Mutations in a nanobody designed against an archaeal VapC family toxin

Target, a type II toxin-antitoxin system VapC family toxin: MTCFIDTSMFVAAYNKKDKYHSDANKILSDAFEGEYGTIYTSDYILNETITLILKRMKNVKIAKQLGNAILSSPRINLVVIDTRIVLNAYTTFIKKSYLFDSFTDYTSYEMTKEYNIEHLLSYDSDFDKVDVNRVY

Starting nanobody: QVQLQESGGGLVQAGGSLRLSCAASGSAFSVYVVGWYRQAPGKEREFVAAISGDGITEYADSVKGRFTISRDNAKNTVYLQMNSLKPEDTAVYYCAVGLALGGDMAYWGQGTQVTVSS

In silico complex, binder last:
């Protein structure tokens, strides 16, 4: 039992104006309580999430709360994306550049294979184009 | 699932003080925002106070300066110190948890009655 949380799910849970906020808040809270097993995310997701909140929402308070959740939770395994995952993600991007809108998404996809992720907690429907079990 | 148990409610005279406690089960307490809400008879549930995992607090205007929220992550407990109580503070007080200050709550307690007599 493993899950991976991406940017879209984090942002929805921490942005009260998101149309999925109530659902995401429940899904992530259940994940923290073990519903989806071991929780993974990545430094690329942390980077993308904090940057999006700072640039698009202009909300330092939410950025701090979410950063604390990702960095301080004993339940989240924060993986530093290594050169092998970067090169695999780039290869997938070159072969199938239509799949995702960000390089972070390509790295998240490679993480799902590397860590045998059973549940991808994500509102990004682009992942429905690939062989992952998306929870939304 | 997070289970929440409020305690410390009761009857108190106006001007008095009470301290509410909310004990939480679960393994990720330090990540949660804990909030207190209240519902008086015939009224809608209203926000009272909240505290984030790293100690950032928010208060409703009606309780600022009189109520203090605090948390003890080692004990999985949040406290609401209520001073200078008024009859208008009479309500069932609910503890709840969620992920973000100002956001929705995912788990709710059963409530504890606070009655302030004049």
């Amino acid at each position: 039992m493993t899950c991976f949380i991406d940017t879209s799910m984090f942002v929805a849970a921490y942005n009260k104006k998101d149309k999925y906020h109530s659902d995401a808040n429940k899904i992530l809270s259940d994940a923290f309580e073990g519903e989806y097993g071991t929780i993974y995310t990545s430094d690329y997701i942390l980077n993308e999430t904090i940057t999006l909140i700072l640039k698009r929402m202009k909300n330092v308070k939410i950025a701090k709360q979410l950063g604390n959740a990702i960095l301080s939770s004993p339940r989240i395994n924060l993986v530093v994306i290594d050169t092998r995952i970067v090169l695999n993600a780039y290869t997938t991007f070159i072969k199938k550049s239509y799949l995702f809108d960000s390089f972070t998404d390509y790295t998240s996809y490679e993480m799902t294979k590397e860590y045998n992720i059973e549940h991808l907690l994500s509102y990004d429907s682009d992942f429905d184009k690939v062989d992952v079990n998306r929870v939304y | 699932q997070v289970q929440l148990q409020e305690s410390g409610g009761g009857l108190v005279q106006a001007g008095g003080s009470l301290r509410l406690s909310c004990a939480a089960s679960g393994s990720a307490f330090s990540v949660y925002v804990v909030g207190w809400y209240r519902q008086a008879p015939g009224k809608e549930r209203e926000f009272v106070a909240a505290i984030s995992g790293d100690g950032i607090t928010e208060y409703a205007d009606s309780v600022k300066g009189r109520f203090t929220i605090s948390r003890d992550n080692a004990k999985n407990t949040v406290y609401l110190q209520m001073n200078s109580l008024k009859p208008e503070d009479t309500a069932v007080y609910y503890c709840a948890v969620g992920l973000a200050l100002g956001g929705d709550m995912a788990y709710w307690g059963q409530g504890t009655q606070v009655t302030v007599s004049s």

The site comprised a largely helical stretch of the target from A13 to E33 and a second patch from I62 to R75. The nanobody approached it mainly through CDR1 and CDR3. Numbering is sequential along each chain, and mutations always refer to the binder. All structures and binding effects were model predictions, and experiments might show otherwise.

The first trial, S30Y+L99I+D104Y, was predicted to reduce binding. In CDR3, L99 had rested against target Y14, L28 and F32, while D104 had hydrogen bonded to target S22 and, through its backbone, H21 and N25. S30 in CDR1 had no stable contact. The variant could not be placed reliably, but reshaping the leucine or enlarging the aspartate may have spoiled the fit. The starting sequence remained the working design.

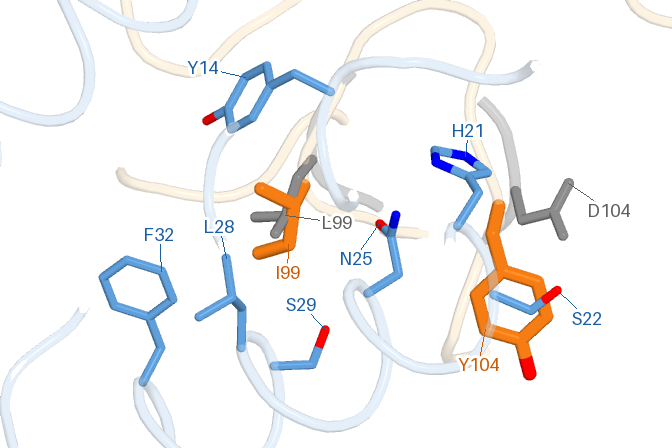
L99I and D104Y near target Y14, H21, S22, L28 and F32, with old side chains gray, new ones orange and target residues blue. Each close-up shows one of several predicted models, with close polar atoms joined by dashes; a bond that most other predictions lack is treated as absent in the text.

Once D54N+Y107Q was introduced, the nanobody became a weaker predicted binder and was not kept. D54 in CDR2 had only grazed target N68, whereas Y107 in CDR3 had lain against target S29 and hydrogen bonded to D30. No dependable complex emerged, and loss of the tyrosine seemed the likelier cause.

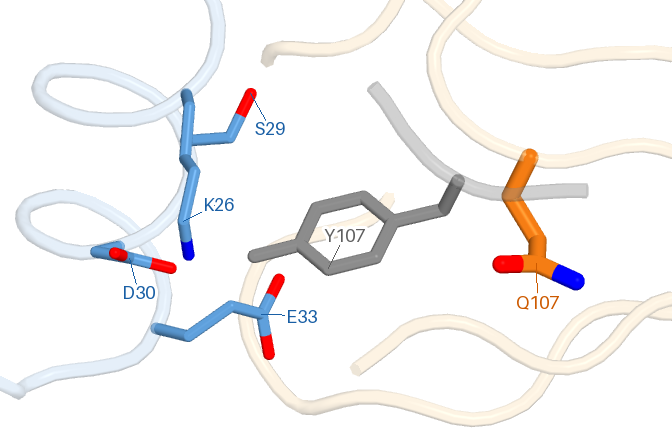
Y107Q beside target S29 and D30.

S30T+L101Q produced a predicted gain in binding and became the working design. At CDR3 position 101, glutamine kept the backbone hydrogen bond to target Q65 and replaced leucine's packing with a side-chain bond, a natural pairing of amides. T30 brushed target N68, and the salt bridge from binder E58 to target K61 disappeared. The new hydrogen bond was a plausible, though not isolated, source of the gain.

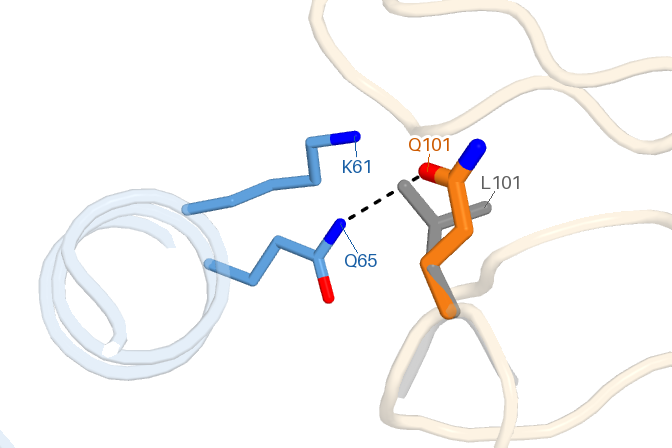
L101Q beside target K61 and Q65.

With S27D+Y32V, both in CDR1, the binder ended up binding far worse in the model, and the pair was dropped. S27 had hydrogen bonded to target R75, and Y32 had both packed against and bonded to target S29 and E33. The variant's position was uncertain. Valine may have been too short to replace the ring, and aspartate brought negative charge near target E33.

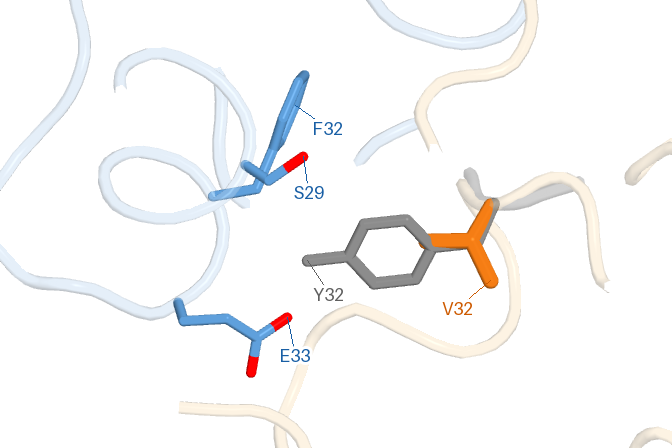
Y32V near target S29, F32 and E33, with the variant overlaid on the earlier design's pose.

Predicted affinity for Y32E+A100M fell far below that of the working design, which was retained. Again there was no reliable complex. Glutamate removed the CDR1 ring and would have faced the like charge of target E33. Methionine may have crowded the CDR3 position where alanine had met target Y14.

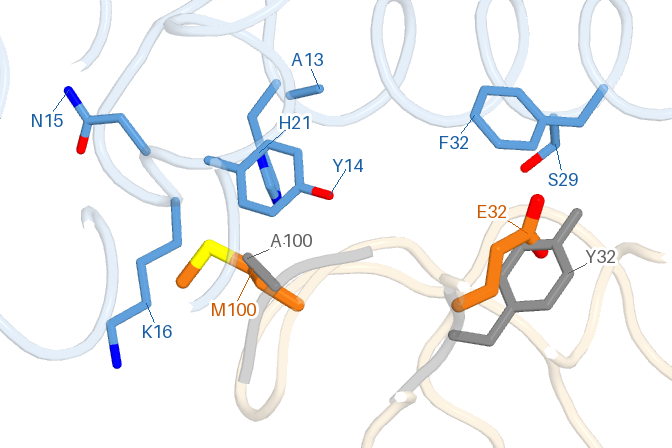
A100M and Y32E near target Y14, S29 and F32.

By the model's reckoning, A28S+Y32F+A106S was a stronger binder, and it became the working design. In CDR1, S28 preserved alanine's contact with target F32 and added hydrogen bonds to that residue's backbone and, through its own backbone, to E33. Binder F32 lost the tyrosine's hydrogen bonds but still lay against target S29 and E33, suggesting that the ring mattered more than the hydroxyl. In CDR3, S106 exchanged alanine's contact with target K26 for hydrogen bonds to N25 and S29. The backbone of binder S27 also bonded to target E33, and V31 picked up target S73, while Y107 lost contact with E33. The individual contributions could not be separated.

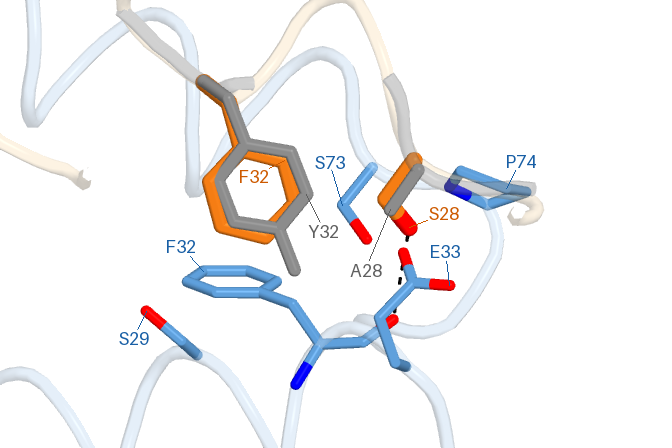
Y32F and A28S beside target S29, F32 and E33.

S52R+Y107W was predicted to reduce binding sharply and was discarded. S52 in CDR2 had sat against target Q65, and Y107 had bonded to target D30. Both replacements were bulkier, and tryptophan lacked the hydroxyl, but without a trustworthy pose neither could be singled out.

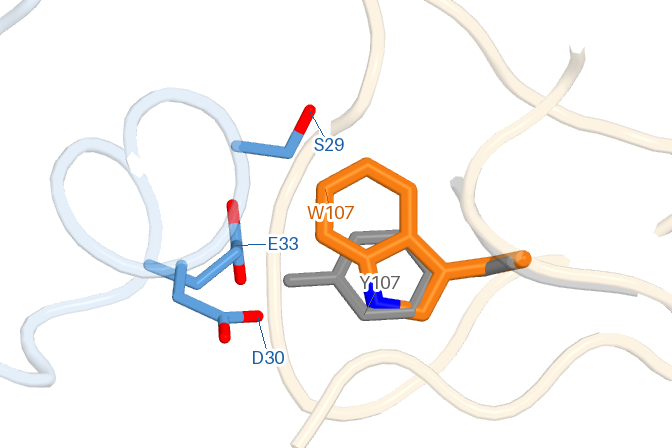
Y107W near target S29, D30 and E33, with the variant overlaid on the earlier design's pose.

Q101L+M105F, both in CDR3, made the nanobody a weaker predicted binder and was not adopted. Restoring leucine traded the side-chain hydrogen bond to target Q65 for packing, and binder V31 lost contact with target A69. F105, like methionine, only skimmed target N25. This supported a preference for glutamine at 101, although F105 may have contributed.

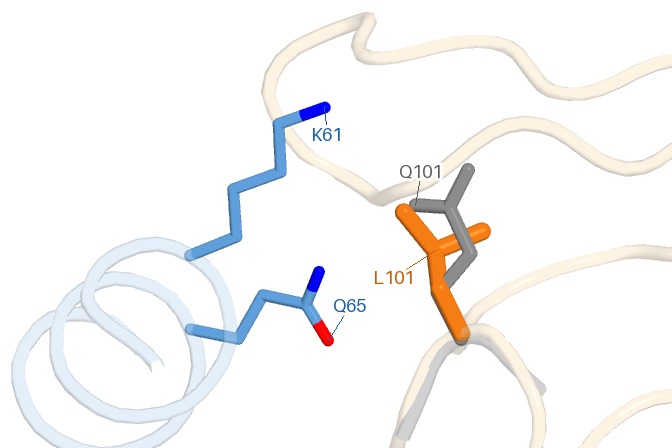
Q101L beside target K61 and Q65.

V31I produced essentially no net change in predicted binding, so valine stayed. The larger CDR1 side chain kept contact with target F32 and A69 but lost S73, while binder S28 gained a hydrogen bond to target E33. The patch appeared to tolerate an extra methyl group without rewarding it.

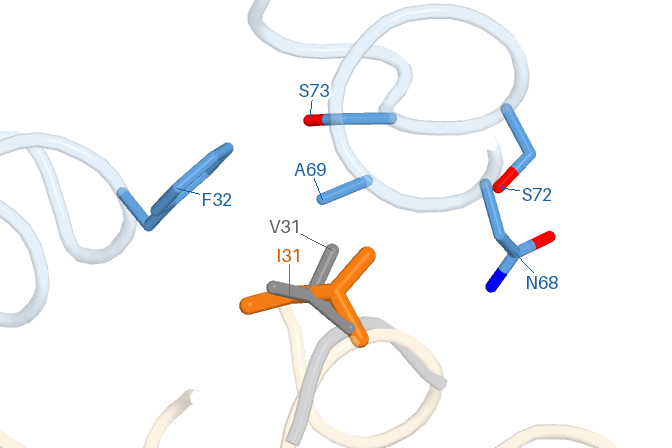
V31I among target F32, A69 and S73.

As for G26S+G98A+S106N, the binder was computed to bind worse, and the set was rejected. S26 in CDR1 hydrogen bonded to target E33, which glycine had scarcely reached. In CDR3, A98 lost glycine's marginal contact with target N25, while N106 kept the bonds to target N25 and S29 and added packing against both. These contacts did not explain the decline.

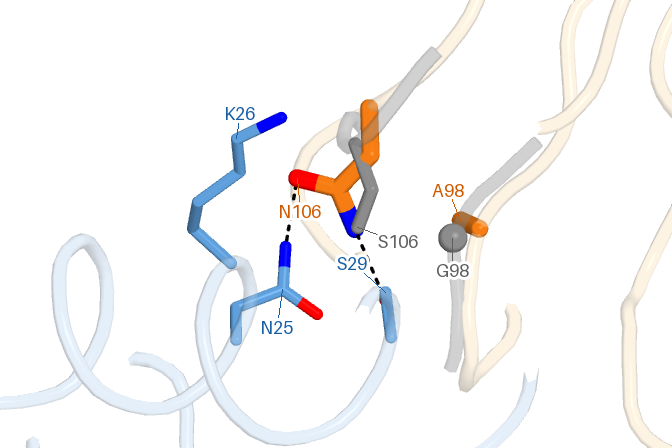
S106N and G98A near target N25, K26 and S29.

G26S alone improved predicted affinity and was carried into the working design. The serine again hydrogen bonded to target E33, supplying a donor to the carboxylate where glycine had no side chain. The preceding loss therefore probably arose from G98A, S106N or their combination.

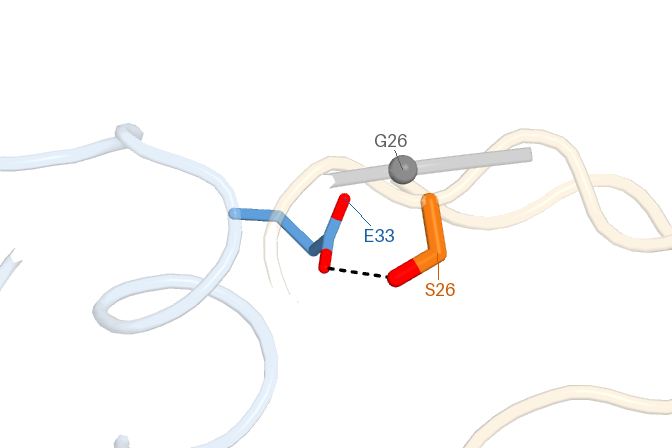
G26S beside target E33.

The model rated S26N+V31K+L99A a far weaker binder, and it was set aside. No credible pose was obtained. Besides altering the CDR1 donor to target E33, it put a charge where V31 had met target F32, A69 and S73, and shortened the CDR3 leucine that had reached target Y14, L28 and F32. Lost hydrophobic packing was a likely explanation.

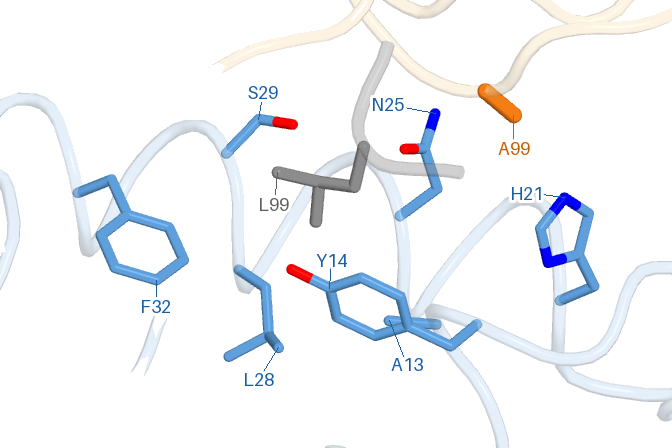
L99A near target Y14, L28 and F32, with the variant overlaid on the earlier design's pose.

S27L+S106I was also predicted to reduce binding greatly and was not kept. S27 in CDR1 had hydrogen bonded to target R75 and E33, and S106 in CDR3 to target N25 and S29. The variant could not be positioned with confidence, possibly because large nonpolar side chains could not replace the serine hydroxyls.

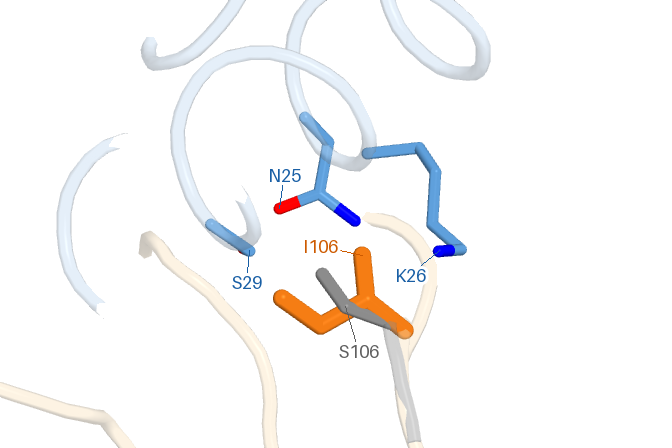
S106I near target N25, K26 and S29, with the variant overlaid on the earlier design's pose.

With A100G in CDR3, the nanobody became a weaker predicted binder, so alanine was retained. Its methyl group had rested against target Y14, whereas glycine made only glancing contact with Y14, I62 and Q65. Lost packing, and perhaps greater loop flexibility, could account for the result.

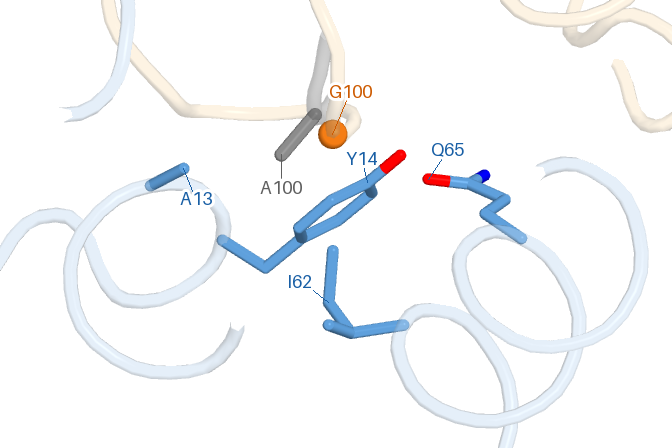
A100G near target Y14, I62 and Q65.

S26N+Y107T produced a large predicted loss in binding and was dropped. N26 still bonded to target E33, but T107 had no lasting contact where tyrosine had engaged target S29 and D30. In CDR1, S27 lost its bonds to target E33 and R75, and S28 its packing against target F32. Either the missing tyrosine or the larger residue at 26 may have unsettled that loop.

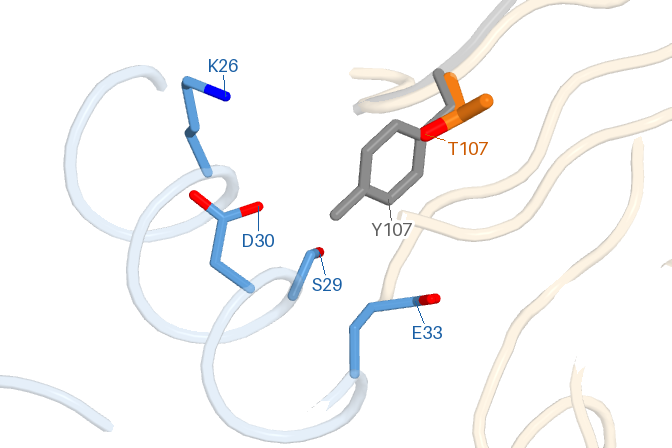
Y107T near target S29, D30 and E33.

With S26F+D104E, the binder ended up binding far worse in the model, leaving the working design unchanged. F26 in CDR1 lay against target E33 but could not donate serine's hydrogen bond. In CDR3, E104 reproduced aspartate's contacts with target H21, S22 and N25, yet the backbone of binder L99 no longer bonded to N25. An aromatic ring against a carboxylate and a displaced CDR3 were both possible causes.

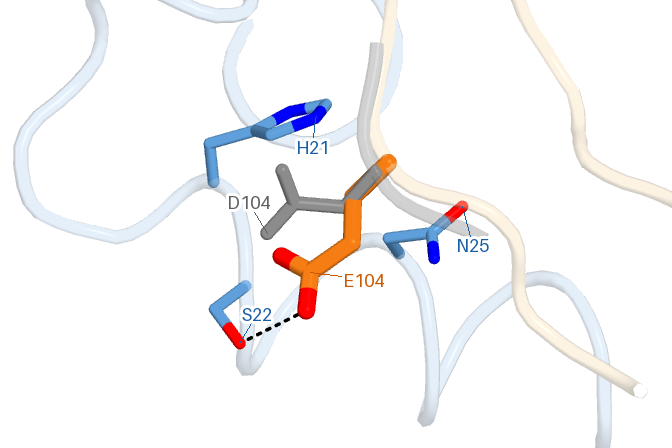
D104E beside target H21, S22 and N25.

The best design overall carried G26S+A28S+S30T+Y32F+L101Q+A106S. It was predicted to bind far better than the starting nanobody, with moderate confidence in its modelled interface.

Final nanobody: QVQLQESGGGLVQAGGSLRLSCAASSSSFTVFVVGWYRQAPGKEREFVAAISGDGITEYADSVKGRFTISRDNAKNTVYLQMNSLKPEDTAVYYCAVGLAQGGDMSYWGQGTQVTVSS

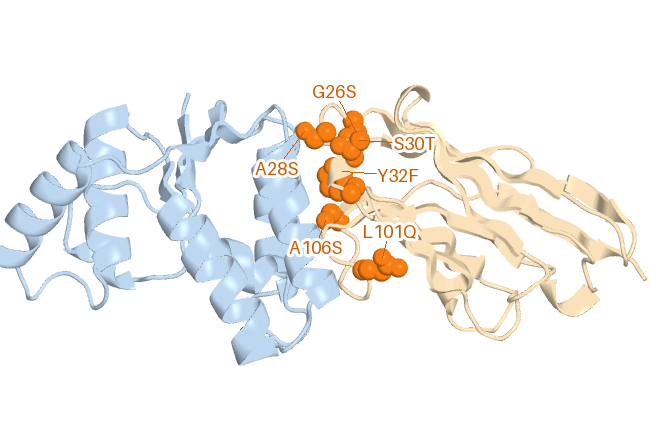
The final complex, with the target pale blue, the binder pale orange and side chains that differ from the start as orange spheres.

For this target, the predictions favored a hydrophobic center bordered by mostly small hydrogen-bonding residues. The center consisted of binder L99 against target Y14, L28 and F32, A100 against target Y14, and valine or isoleucine at 31 against target F32 and A69. An aromatic ring at binder position 32 covered target S29 and E33 and did not appear to need a hydroxyl.

Around this center, the predictions favored serines at binder positions 26, 27 and 28 facing target E33, R75 and F32, and at 106 facing target N25 and S29. They also favored Q101 for target Q65, D104 for target H21, S22 and N25, and Y107 for target S29 and D30. Changes to avoid were removing the methyl at 100, enlarging the serines at 26, 27 or 106, adding charge at 31 or 32, and replacing L99, D104 or Y107. Only G26S, V31I and A100G were tested alone, so the other preferences remained inferences from contacts and combined mutations.